User: The target is a helix-turn-helix domain protein from Collinsella: METTLYIDVCQRLGNTVRCWRVDNGFNKIDFCLMARISRPLLDKIESGQANVTISTLARLAEAMDMDVPDLFL
The starting binder is a nanobody: QVQLQESGGGLVQAGGSLRLSCAASGTDFIMDVMGWYRQAPGKERELVAGIDDGGSTSYADSVKSRFTISRDNAKNTVYLQMNSLKPEDTAVYYCAAIAANPGSDFYWGQGTQVTVSS
How does it sit?

Reply: All structures and binding effects here are computed, not measured. Numbering is sequential along each chain. Binder V33, L47 and I98 surround target L33, with I98 also reaching C32 and R36 through S38. Binder D52 forms a salt bridge with target R39, whose backbone hydrogen-bonds to binder D32. Binder S58 hydrogen-bonds to target N27 and D30, and binder F106 rests against target R36.

User: I'm thinking about G to V at position 35. Worth it?

Reply: Probably not; binding is predicted to fall. This CDR1 glycine only grazes target L33. Valine presses against it, but binder S58 loses its bond to target N27 and binder L47 leaves target D30, suggesting that the bulk disturbs the fit.

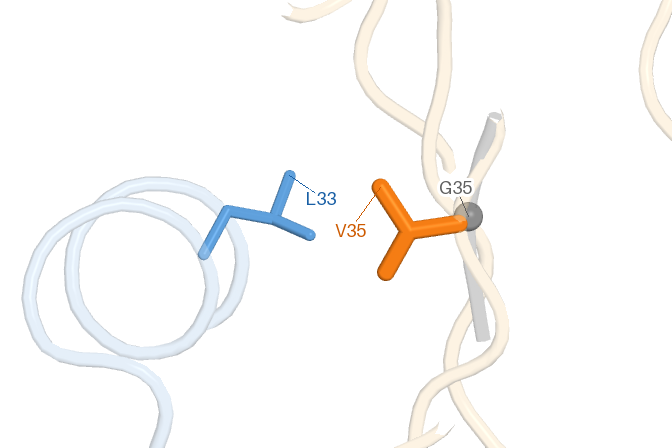
G to V at position 35 beside target L33, with the old side chain gray, the new orange and the target blue. Here and below, any dashes link polar atoms that lie close in one sampled model; the text goes by what most predictions agree on, which may be fewer bonds.

User: Will I to M at position 98 let the binder engage more strongly?

Reply: No, less strongly, by prediction. Isoleucine in CDR3 lies against the target's helix and adjoining loop. The longer, flexible methionine may fit poorly, but there is no reliable pose to show it.

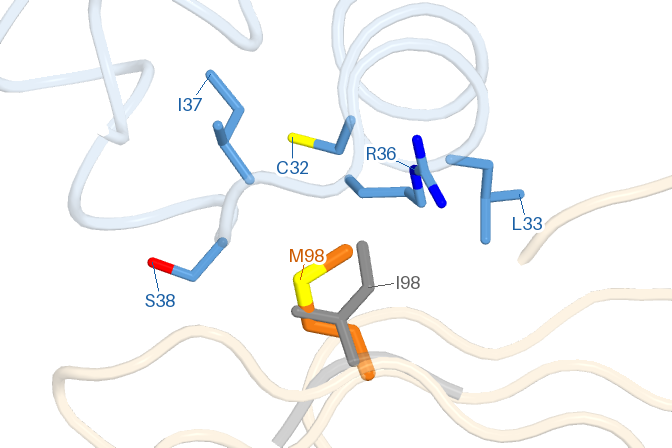
I to M at position 98, with target C32, L33 and R36 through S38.

User: Is the candidate with I to V at position 98 tighter or looser than the parent sequence?

Reply: Tighter, as modelled. Valine keeps target I37 and S38 while giving up C32, L33 and R36. Lost contacts don't explain a gain, though a smaller branched side chain may settle more easily. This becomes the parent sequence.

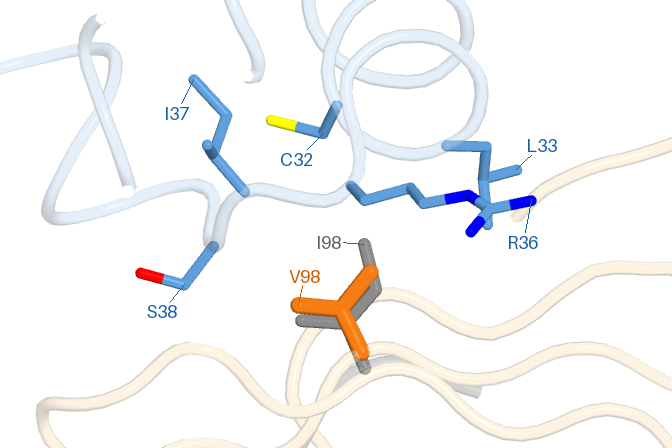
I to V at position 98, with target C32, L33 and R36 through S38.

User: Could G to Y at position 50 cost the binder some grip?

Reply: Yes, the predicted grip loosens sharply. This CDR2 glycine brushes target I29 and L33. Tyrosine yields no dependable pose, perhaps because its ring has no room.

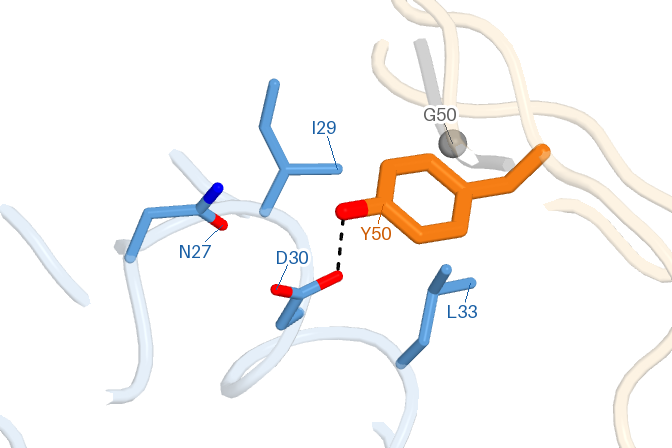
G to Y at position 50, with target N27, I29, D30 and L33.

User: Is the binder worse after S to D at position 56 and S to Q at position 104?

Reply: No, it is predicted to bind better. Binder Q104 keeps serine's bonds to target R59 and the S38 backbone, loses I37, and adds a hydrogen bond to S38 and packing against S38 and L41. Binder D56 skims target I29, as serine does, and now R39. Glutamine's reach may help, but neither change is isolated. Both carry forward.

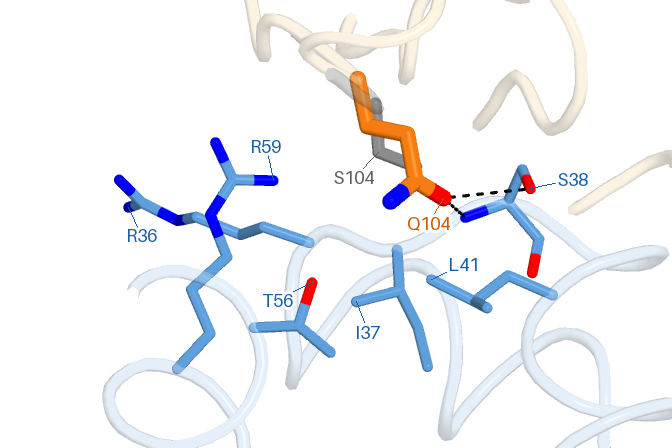
S to Q at position 104, with target I37, S38, L41 and R59.

User: Would G to L at position 35 be worthwhile?

Reply: Probably not; a large drop in binding is predicted. No trustworthy pose emerges, and leucine plausibly overfills the space between glycine and target L33.

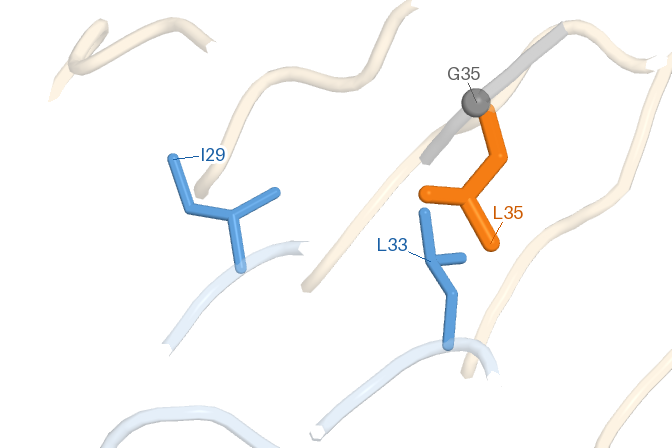
G to L at position 35, overlaid on the earlier pose, with target I29 and L33.

User: Will G to I at position 35 with D to T at position 52 strengthen engagement?

Reply: No, expected binding is far weaker, and the pose is uncertain. Isoleucine may crowd target L33, while neutral threonine cannot replace aspartate's salt bridge to target R39. Either or both could be responsible.

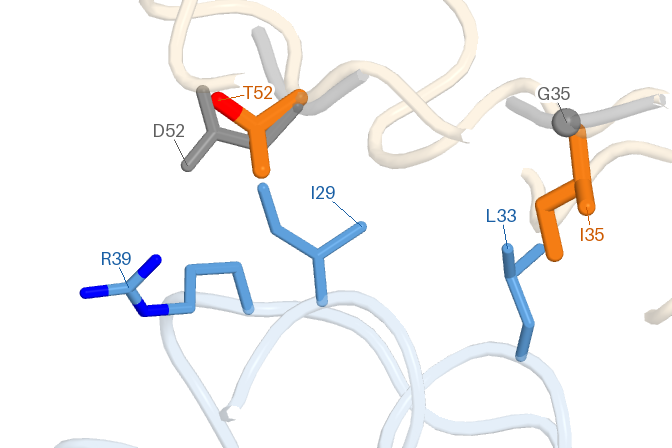
G to I at position 35 and D to T at position 52, overlaid on the earlier pose, with target I29, L33 and R39.

User: Tighter or looser with G to A at position 35 and F to N at position 106?

Reply: Looser, by prediction. Binder A35 meets target L33 more fully than glycine. Binder N106 stays against target R36 and adds a bond to the L33 backbone, while binder D105 gains a salt bridge to R36. However, binder V33, L47 and V98 lose target R39, D30 and S38, respectively. Crowding, or removing an aromatic ring beside arginine, may outweigh the gains.

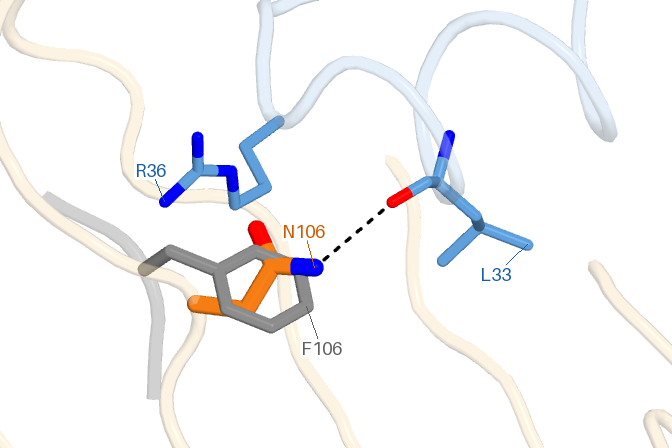
F to N at position 106, with target L33 and R36.

User: Could A to D at position 100 loosen the grip?

Reply: No, the computed grip tightens. Alanine makes no lasting contact, whereas aspartate hydrogen-bonds to target S38 and nestles against S38 and P40. Pairing a carboxylate with serine's hydroxyl seems to outweigh binder Q104 losing its packing there. This candidate becomes the parent sequence.

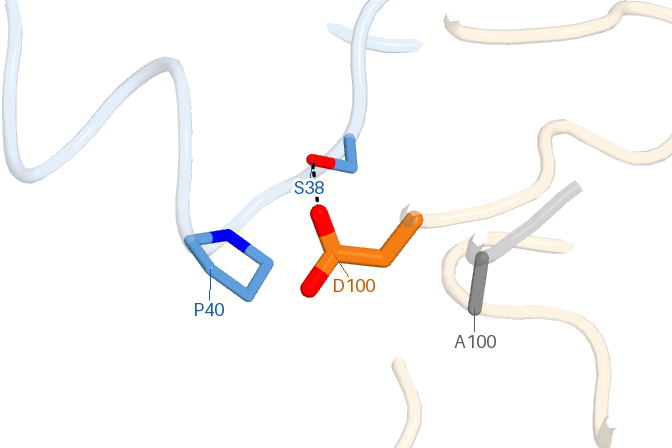
A to D at position 100, with target S38 and P40.

User: Is the binder worse after D to K at position 32?

Reply: Yes, predicted binding is much worse. Lysine keeps target S38 and reaches P40, but loses aspartate's bond to the R39 backbone. Binder D100 also loses its hold on target S38 and P40, so the long, positive side chain may displace it.

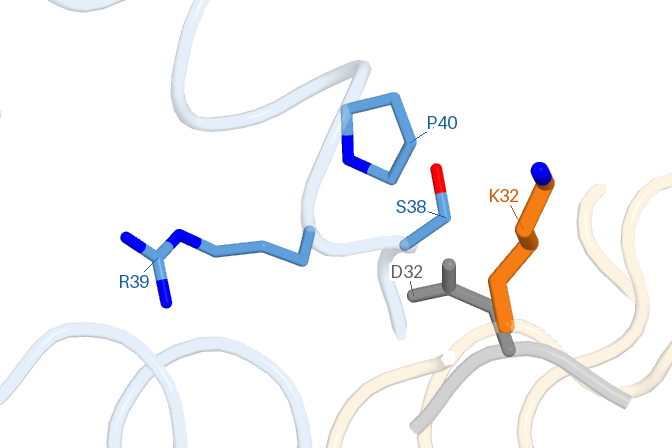
D to K at position 32, with target S38, R39 and P40.

User: How about G to A at position 50 with G to R at position 103? Worth it?

Reply: Not for binding; little difference is expected. Binder A50 still only brushes target I29 and L33, and now D30. Binder position 103 keeps its bond to target R59 through the backbone, which needs no particular side chain. The pair seems tolerated, but the parent sequence stays.

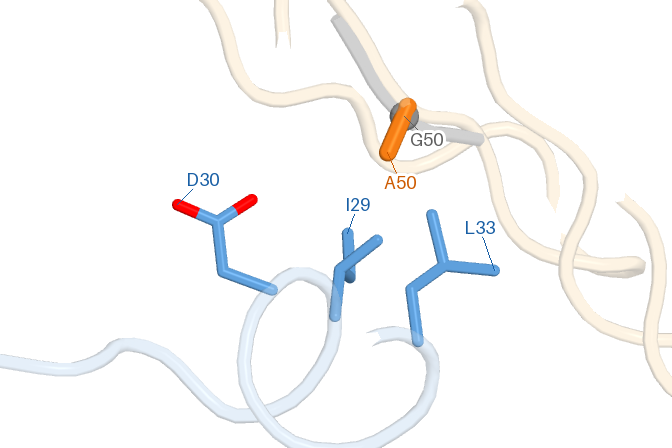
G to A at position 50, with target I29, D30 and L33.

User: Will V to P at position 98 make it engage more strongly?

Reply: No, far less strongly, as modelled. Valine sits against target I37 and S38, while proline gives no credible pose. Its rigid ring and missing backbone NH may distort the base of CDR3.

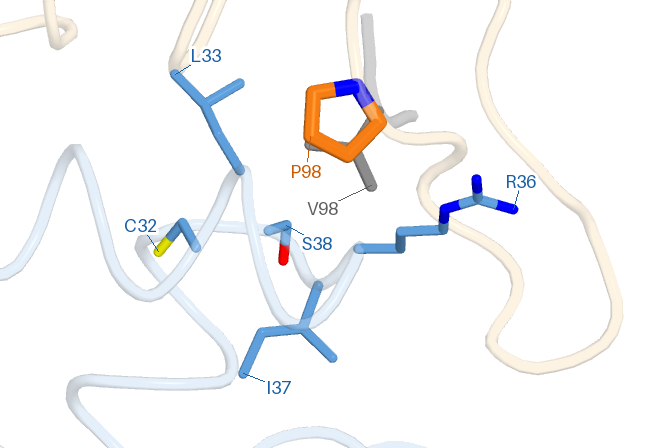
V to P at position 98, with target C32, L33 and R36 through S38.

User: Is G to L at position 50 plus D to Y at position 100 tighter or looser?

Reply: Much looser, by prediction, with the pose unresolved. Leucine may crowd target I29 and L33, and tyrosine removes the carboxylate that bonds to target S38. Their effects can't be separated.

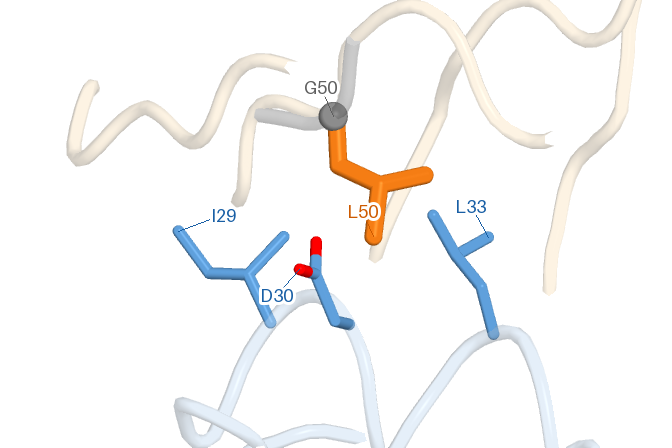
G to L at position 50, overlaid on the earlier pose, with target I29, D30 and L33.

User: Could D to M at position 100 cost some grip?

Reply: Yes, the modelled grip loosens. Methionine holds neither target S38 nor P40, which supports the idea that this spot rewards a short hydrogen-bond acceptor.

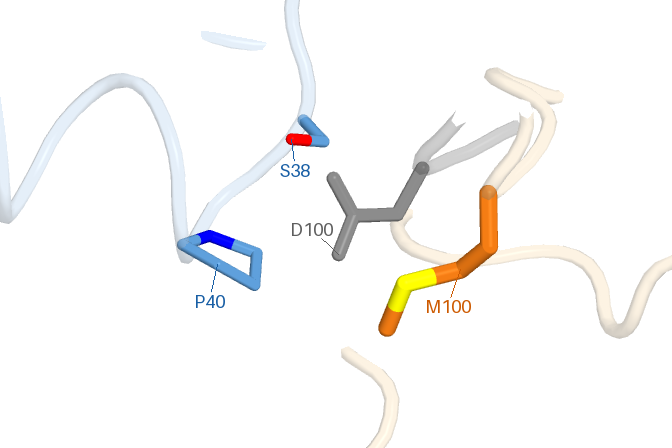
D to M at position 100, with target S38 and P40.

User: Is it a worse binder after G to D at position 50?

Reply: Yes, it is predicted to bind far worse. No pose is reliable, but aspartate would presumably force bulk and charge into glycine's place beside the nonpolar target residues I29 and L33.

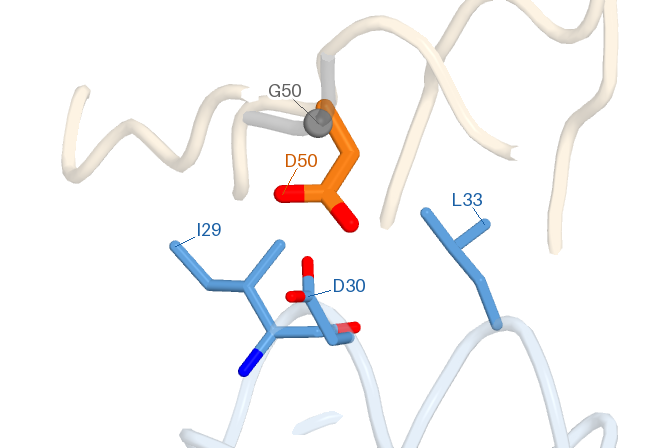
G to D at position 50, overlaid on the earlier pose, with target I29, D30 and L33.

User: Is G to V at position 35 worth it in the current parent sequence?

Reply: Probably not; binding is predicted to fall steeply. Valine again presses on target L33, and this time the pose shifts. Binder V33 trades target C32, L33 and R39 for S38, as though levered off its seat.

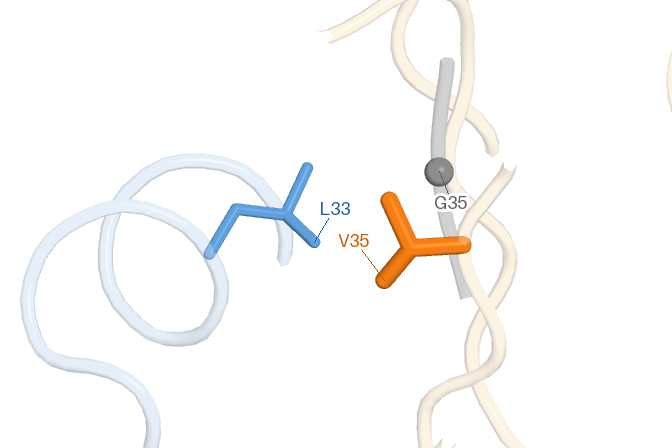
G to V at position 35, with target L33.

User: Which design comes out best?

Reply: The one with I to V at position 98, S to D at position 56, S to Q at position 104 and A to D at position 100. It is predicted to bind far better than the start, with a confidently modelled interface: QVQLQESGGGLVQAGGSLRLSCAASGTDFIMDVMGWYRQAPGKERELVAGIDDGGDTSYADSVKSRFTISRDNAKNTVYLQMNSLKPEDTAVYYCAAVADNPGQDFYWGQGTQVTVSS

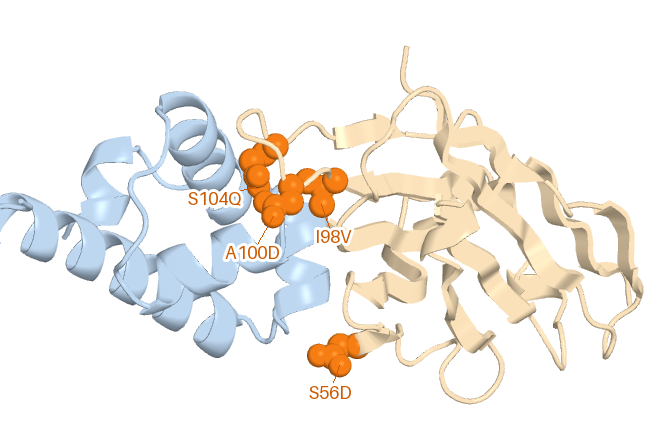
The final complex, with the target pale blue, the binder pale orange and the changed side chains as orange spheres.

User: What does this target want from a binder?

Reply: The predictions favor polar partners around target S38, supplied by binder D100 and Q104, with compact, branched V98 alongside. Q104's benefit is seen only together with binder D56. They also favor keeping binder D32 and D52 at target R39, S58 at target N27 and D30, nonpolar V33 and L47 at target L33, and F106 at target R36, though of these only D32 is changed alone.

Binder positions 35 and 50, facing target L33, appear to need minimal side chains: glycine at 35, and glycine or possibly alanine at 50. The predictions disfavor bulk at either, aspartate at 50, lysine at 32, methionine or proline at 98, and methionine at 100.